Researcher: The target is a bacterial restriction endonuclease type IV Mrr domain-containing protein, or possibly one domain of it: MSSATSNAFELVKLIQRKAPEYLDLLTASTEVEFLVAFDSLLARAVNHLEKNARNLSGLGEEGLTAVLVGVLSMPGLSVTQETNSNGHVDVTVEADHCNPPRIVLGEAKIYSGPAYHIKGMTQLIGRYTTGREGRGLLIVYVQNENISGLTKSLRTRLDTILPLQQSGPTCDCSLKWSFTSRHKHSCGDEVEAVHVMCNLYIG

The starting binder is a nanobody, numbered sequentially along its chain: QVQLQESGGGLVQAGGSLRLSCAASGNVYSTYLMGWYRQAPGKEREFVAGILRRFTFYADSVKGRFTISRDNAKNTVYLQMNSLKPEDTAVYYCAALNVRTLELYWGQGTQVTVSS

Computed backbone of the complex, before any changes:
């Protein structure tokens, strides 16, 4: 075994101890493996923001998203942010080491009621072009108290009106308060939006 | 740990301009959201402006009047305040938010007073 091989093995063991989800991301060979690894990273990033909500006070949609992008950015995972002329914030996550590259689309909003939320869904769903895009995230910063109640009311509304060709009720996901919705797309398949509910209430 | 030193505060007439500076003790370009907060008497400290990499952010109350910028060679962040109003009177604090740890560091503050 060469010295270079031994040093690489020790580096991998260090990464496995310190950031096992990073190895999962780098070694993902399917879209499913990538999304599982990415969901784990996203959950940790959301929890990290929530634990530090006081330090994020006042930043607005663009500032909060710049921080989230910074937390999510790691070698092998390119996370970029754009603010368009209407002020809404686009996020693009790309794993360049994958063949084909894996892409996650995002929109970010400060929660301001169901109508504004649906506007965010419209913006996110409009970013799906051919339907080959992996997953869409609607990242929602909740600065109001009672995120649990707000989320329940929001889901009841979405399950009732089924906006944007929503296919049935919203579903639970592993991240607390967060949920998914599925929508018919012109490609003939359904696309999935993950509504990432981030609790930034500081009381 | 980052240390922050503000300068440039003072007294200015309404409609006037003032430029605040914040010197940081280390490289803050990619790892810190640098910003300005302000606190008027009897009010809570509020966000004014921030800069992270190429992105800038402003509170609605200062958009179009204030500009945040930086000189990376000097590790210094600036707040150019134009068209000042009496309601801009406050102690202005430089802040550095580490985007990975989310720890927030503060300067000592500098007084800005806008007279009618």
């Amino acid at each position: 075994m060469s010295s270079a091989t031994s040093n690489a093995f020790e580096l991998v063991k260090l990464i496995q101890r310190k950031a096992p989800e990073y190895l999962d991301l780098l070694t993902a060979s399917t879209e499913v493996e990538f999304l599982v690894a990415f969901d784990s990273l996203l959950a940790r990033a959301v929890n990290h923001l929530e634990k530090n909500a006081r330090n994020l006070s006042g930043l607005g949609e663009e500032g909060l998203t710049a921080v989230l992008v910074g937390v999510l950015s790691m070698p092998g995972l390119s996370v970029t942010q754009e603010t368009n002329s209407n002020g809404h914030v686009d996020v693009t996550v790309e794993a360049d080491h994958c063949n084909p590259p894996r892409i996650v689309l995002g929109e970010a909003k400060i929660y301001s009621g169901p109508a504004y939320h649906i506007k965010g869904m419209t913006q996110l769903i409009g970013r799906y072009t051919t339907g080959r895009e992996g997953r869409g995230l609607l990242i929602v910063y909740v600065q109001n108290e009672n995120i649990s109640g707000l989320t329940k009311s929001l889901r009841t509304r979405l399950d009732t009106i089924l906006p944007l060709q929503q296919s049935g009720p919203t579903c639970d996901c592993s991240l607390k308060w967060s949920f998914t919705s599925r929508h018919k797309h012109s490609c003939g398949d359904e696309v999935e939006a993950v509504h990432v509910m981030c609790n930034l209430y500081i009381g | 740990q980052v240390q922050l030193q503000e300068s440039g505060g003072g007294l200015v007439q309404a409609g006037g301009s003032l430029r605040l500076s914040c010197a940081a003790s280390g490289n803050v370009y990619s790892t810190y959201l640098m910003g300005w907060y302000r606190q008027a008497p009897g009010k809570e400290r509020e966000f004014v402006a921030g800069i992270l990499r190429r992105f800038t952010f402003y509170a609605d109350s200062v958009k179009g009047r204030f500009t945040i910028s930086r000189d990376n060679a000097k590790n210094t962040v600036y707040l150019q305040m134009n068209s000042l109003k009496p309601e801009d009177t406050a102690v202005y604090y430089c802040a550095a938010l580490n985007v990975r740890t989310l720890e927030l560091y503060w300067g000592q503050g500098t007084q800005v007073t806008v007279s009618s």

Where does it sit?

Modeller: On a mostly helical surface, including target His48 to Leu56 and Glu62 to Val71, the loop between them, and Gln81 on a strand. Structures and outcomes here are computed, not measured, with each substitution's effect inferred from a predicted interface.

Researcher: The first round is Phe57→Gln in the binder's CDR2. The phenylalanine rests on target Glu62, Gly63 and Ala66. Gain, loss or neutral?

Modeller: A large predicted loss, with no reliable placement of the binder. Glycine and alanine leave a shallow surface that probably suits a flat ring better than a flexible amide.

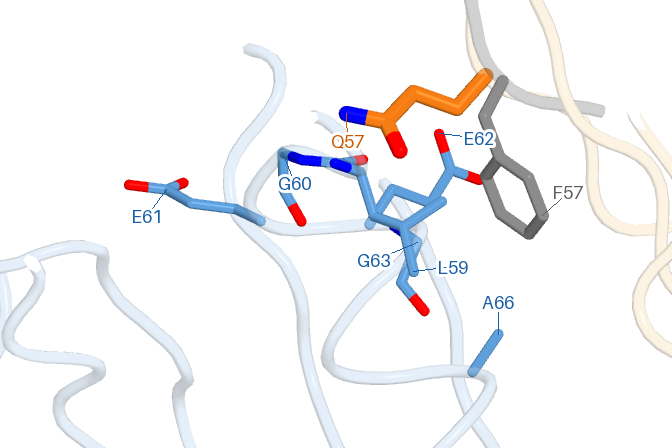
Phe57→Gln overlaid on the earlier pose near target Glu62, Gly63 and Ala66, with the old side chain gray, the new orange and the target blue. Only one of the repeated predictions is pictured each time, with dashes for its possible hydrogen bonds; the description keeps to bonds found in a majority of the models.

Researcher: In CDR3, Arg100 hydrogen-bonds through its backbone to target His48. True or false: Arg100→Asn binds less well than the baseline, our best design so far?

Modeller: False; it is predicted to bind about as well. Asparagine keeps the bond, which needs no particular side chain.

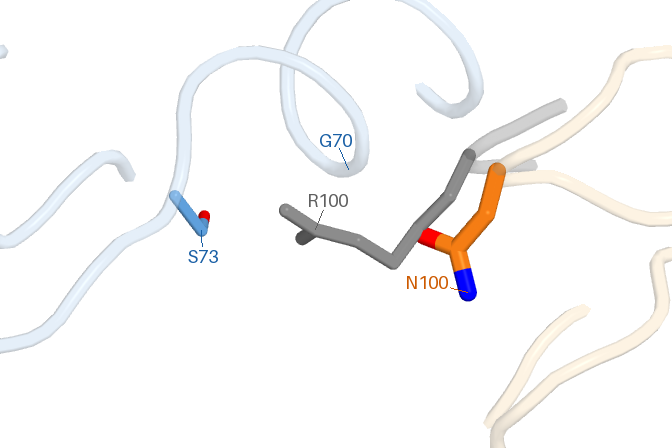
Arg100→Asn beside target Gly70 and Ser73.

Researcher: Does Arg100→Asp, at that same His48 contact, improve, impair or maintain binding?

Modeller: It likely maintains it. The backbone bond survives charge reversal, suggesting that charge matters little here. Arginine stays in the baseline.

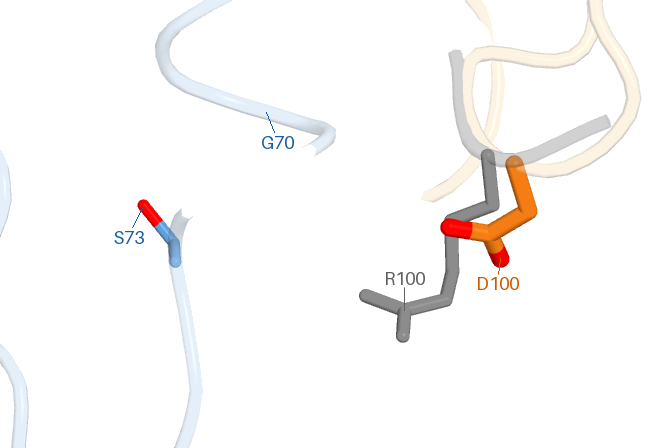
Arg100→Asp beside target Gly70 and Ser73.

Researcher: Leu33 in CDR1 lies against target Leu59. Does Leu33→Tyr hurt binding?

Modeller: Yes, severely in the prediction, and no dependable pose emerges. Tyrosine may be too bulky for this space.

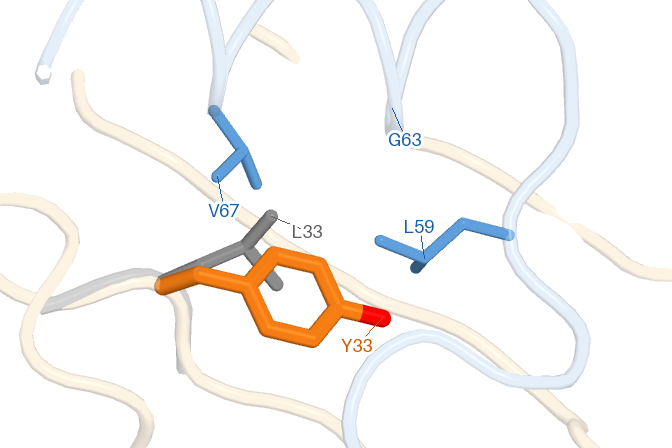
Leu33→Tyr near target Leu59, Gly63 and Val67.

Researcher: Next come Phe55→Ile in CDR2 and Glu103→Gln in CDR3. The phenylalanine contacts target Gln81, and the glutamate grazes target Asn55. Would the pair compromise the hold?

Modeller: Unlikely; the predicted hold tightens, making this the baseline. Ile55 still meets Gln81 and Gln103 still grazes Asn55, so the contacts neither explain the gain nor credit either substitution.

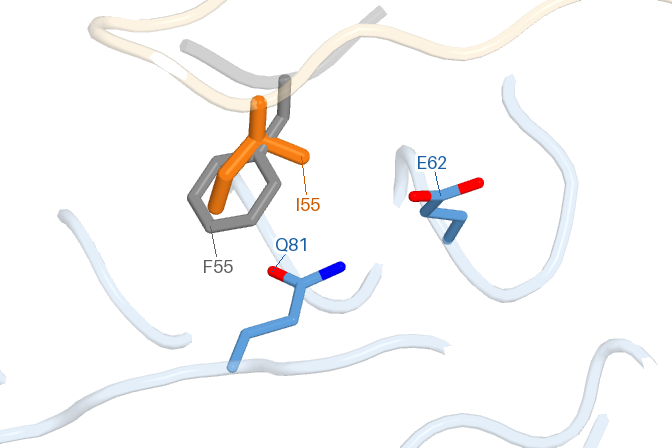
Phe55→Ile near target Glu62 and Gln81.

Researcher: Leu52 in CDR2 sits on target Ala66. How would you label Leu52→Tyr?

Modeller: A large predicted gain, and it carries forward. Tyr52 covers both Ala66 and Gly70, although binder Leu33 loses its packing on target Leu59. Those small target residues lie one helical turn apart, plausibly forming a flat bed for the ring.

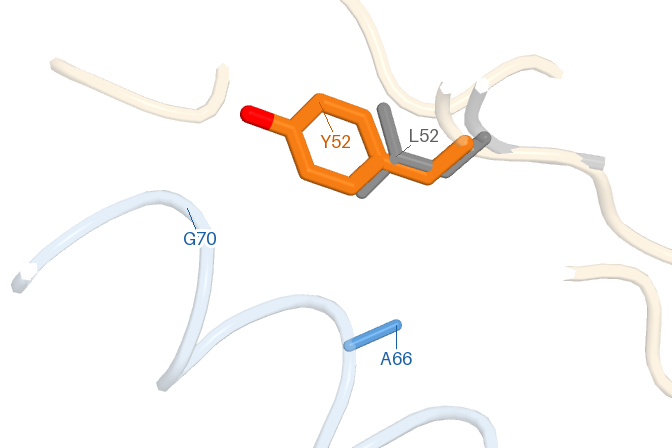
Leu52→Tyr beside target Ala66 and Gly70.

Researcher: Now Leu33→Thr with Phe57→Leu. Leu33 only brushes target Gly63, Ala66 and Val67, while Phe57 contacts Glu62 and Gly63. True or false: the pair binds less well?

Modeller: True, far less well by prediction, with no trustworthy pose. Losing the ring at 57 fits the earlier glutamine result, but threonine's polarity could also contribute.

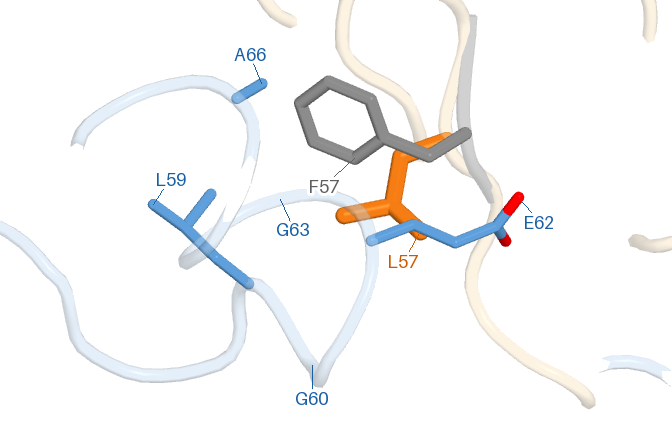
Phe57→Leu overlaid on the earlier pose near target Glu62, Gly63 and Ala66.

Researcher: Thr56 in CDR2 skims target Glu62. Leu102 in CDR3 nestles against target His48, Leu49 and Asn52, with a backbone hydrogen bond to Asn55. What is your estimate for Thr56→Asn with Leu102→Phe?

Modeller: They likely impair binding greatly. Asn56 still skims Glu62, and Phe102 keeps leucine's contacts while adding target Leu56, Val67 and Val71. Binder Leu33 regains target Leu59, but Arg100 loses its bond to His48. Crowding is possible, though this round cannot separate the substitutions.

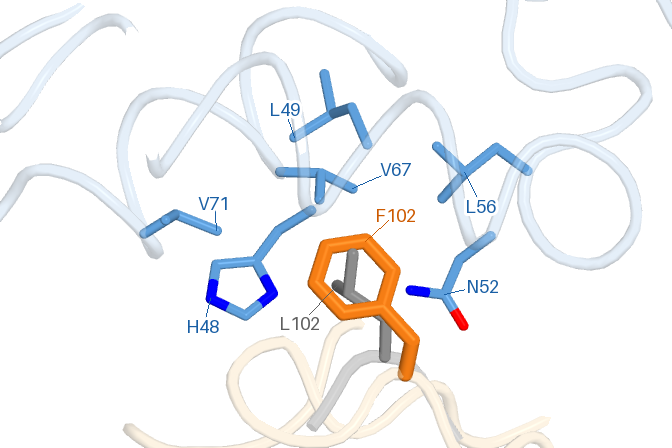
Leu102→Phe among target His48, Leu49, Asn52, Leu56, Val67 and Val71.

Researcher: Does Phe57→Met hurt, replacing the ring on target Glu62 and Gly63?

Modeller: Yes, predicted binding falls sharply. Methionine retains only Gly63. Hydrophobicity alone seems insufficient without the ring's broad face.

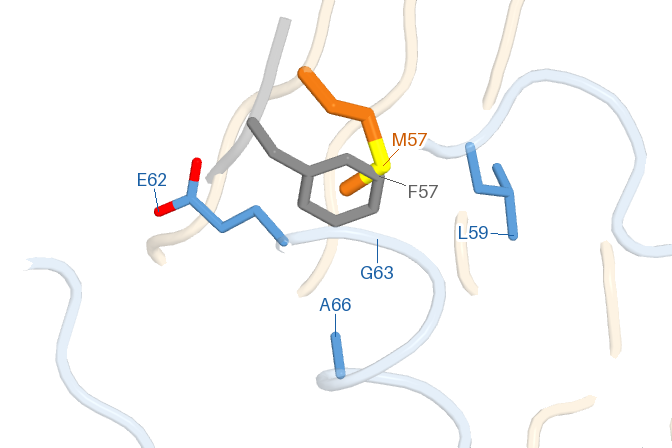
Phe57→Met near target Glu62, Gly63 and Ala66.

Researcher: Would Leu102→Phe alone compromise the hold? Again, the leucine meets target His48, Leu49, Asn52 and Asn55.

Modeller: Yes, the modelled hold is much weaker, so this substitution needs no help from Asn56 to do harm. The ring again reaches target Leu56, Val67 and Val71. Touching more residues need not mean fitting better; the pocket may simply be leucine-sized.

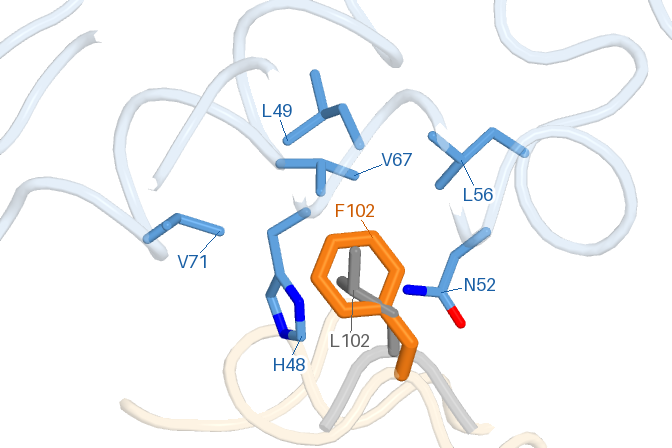
Leu102→Phe among target His48, Leu49, Asn52, Leu56, Val67 and Val71.

Researcher: Leu33→Val comes with Gln103→Glu, restoring the original glutamate. Leu33 lightly touches target Gly63, Ala66 and Val67, and Gln103 grazes target Asn55. Gain, loss or neutral?

Modeller: A predicted gain, and both enter the baseline. Val33 settles against target Val67, while Glu103 remains marginal. A compact hydrophobic side chain may fit better at 33, though valine's effect is not isolated.

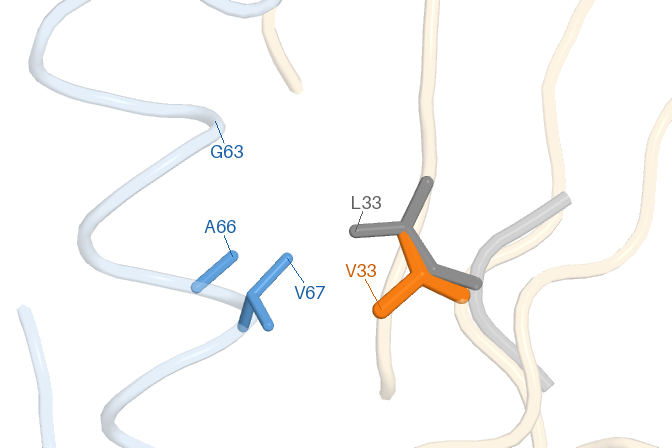
Leu33→Val near target Gly63, Ala66 and Val67.

Researcher: Tyr52 covers target Ala66 and Gly70. True or false: Tyr52→His falls below the baseline?

Modeller: True, it is expected to bind less well. Histidine only just reaches those residues, and binder Ile55 loses a contact it had with Ala66. The smaller, more polar ring probably covers the patch poorly.

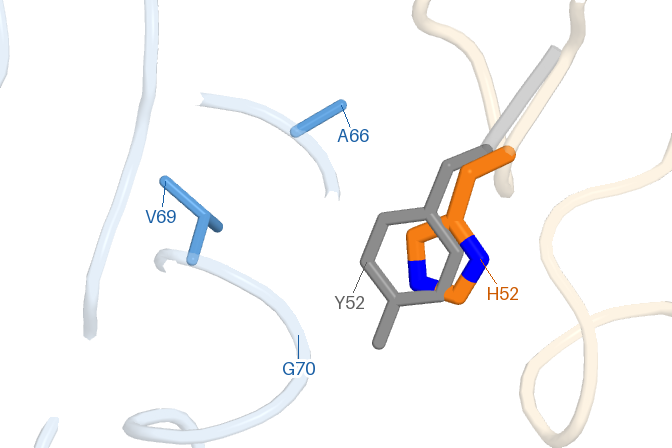
Tyr52→His near target Ala66, Val69 and Gly70.

Researcher: Next is Phe57→Leu with Leu104→Asn in CDR3. Phe57 lies over target Glu62, Gly63 and Ala66, and Leu104 against target Asn55. Improved, impaired or maintained?

Modeller: Likely much impaired, and the binder's placement becomes uncertain. This matches the other losses of the ring at 57, but Asn104's share is unknown.

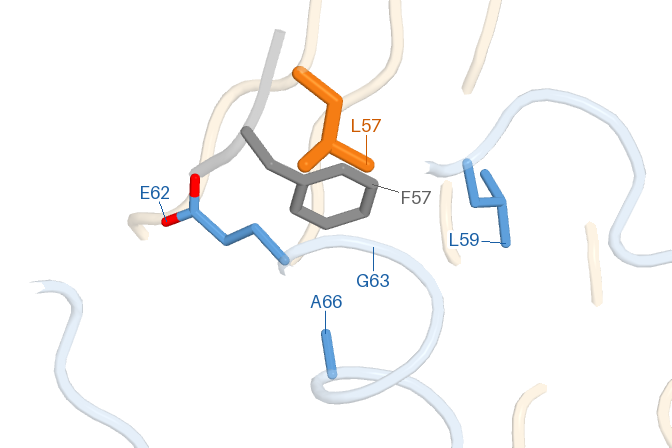
Phe57→Leu near target Glu62, Gly63 and Ala66.

Researcher: Do Arg100→Phe and Leu102→Tyr hurt? Arg100 has its backbone bond to target His48, and Leu102 meets His48, Leu49, Asn52 and Asn55.

Modeller: Yes, they are predicted to hurt badly, leaving no convincing pose. Tyrosine may overfill the pocket, as phenylalanine seems to, but Phe100 cannot be cleared.

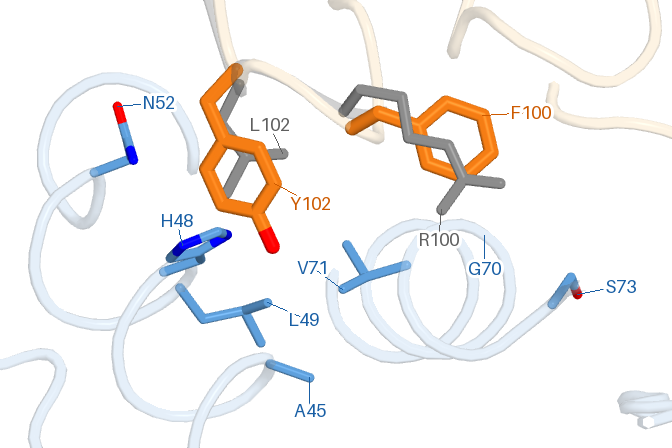
Leu102→Tyr and Arg100→Phe near target His48, Leu49, Asn52, Gly70 and Val71.

Researcher: Would Tyr52→Lys with Val99→Thr compromise the hold? Tyr52 spans target Ala66 and Gly70, and Val99 in CDR3 also touches Gly70.

Modeller: Yes, a large weakening is predicted. Lys52 keeps only Ala66, while Thr99 stays on Gly70. Binder Val33 and Leu97 lose target Val67, and Ile55 loses Ala66. Removing the ring may loosen neighbouring packing, though threonine could share the blame.

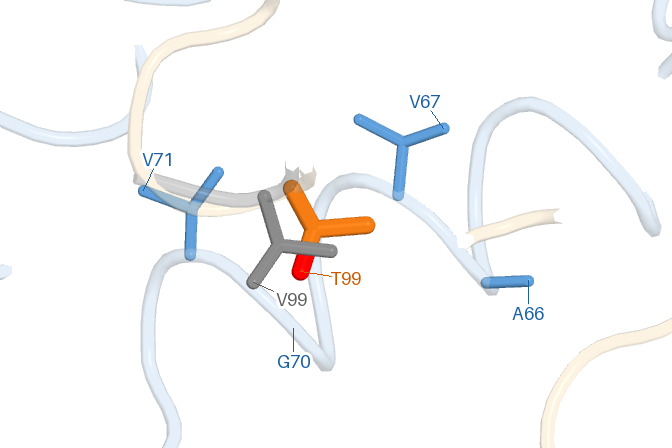
Val99→Thr near target Ala66, Val67, Gly70 and Val71.

Researcher: Which design comes out best overall?

Modeller: The one carrying Leu33→Val, Leu52→Tyr and Phe55→Ile, with a confidently modelled interface and far better predicted binding than the start: QVQLQESGGGLVQAGGSLRLSCAASGNVYSTYVMGWYRQAPGKEREFVAGIYRRITFYADSVKGRFTISRDNAKNTVYLQMNSLKPEDTAVYYCAALNVRTLELYWGQGTQVTVSS

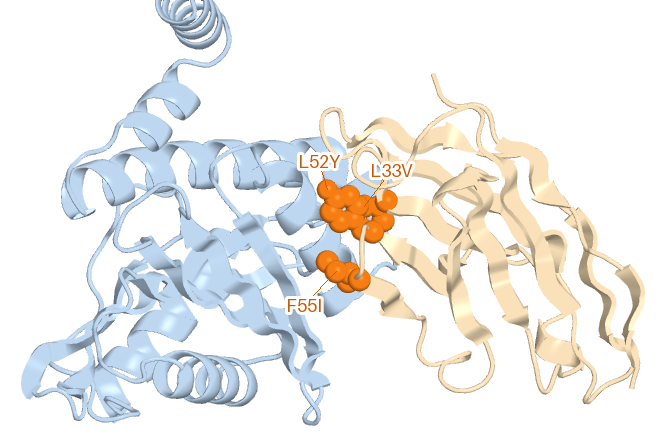
The final complex, with the target pale blue, the binder pale orange and side chains that differ from the start as orange spheres.

Researcher: So what does this target want from a binder?

Modeller: The predictions favor broad aromatic rings over the small residues of the target helix: Phe57 on Gly63 and Ala66, and Tyr52 on Ala66 and Gly70. They favor aliphatic side chains elsewhere, with Leu102 against target His48, Leu49 and Asn52, Val33 on Val67, and Ile55 on Ala66 and Gln81, although those last two substitutions arrive with partners.

Binder Phe47, Leu97, Val99 and Leu104 add packing and Arg53 hydrogen-bonds to target Ser73, but none is tested alone. Positions 100 and 102 make backbone bonds to target His48 and Asn55, and 100 tolerates asparagine or aspartate. The predictions argue against giving up the ring at 57, shrinking it at 52, or placing tyrosine at 33 or an aromatic at 102.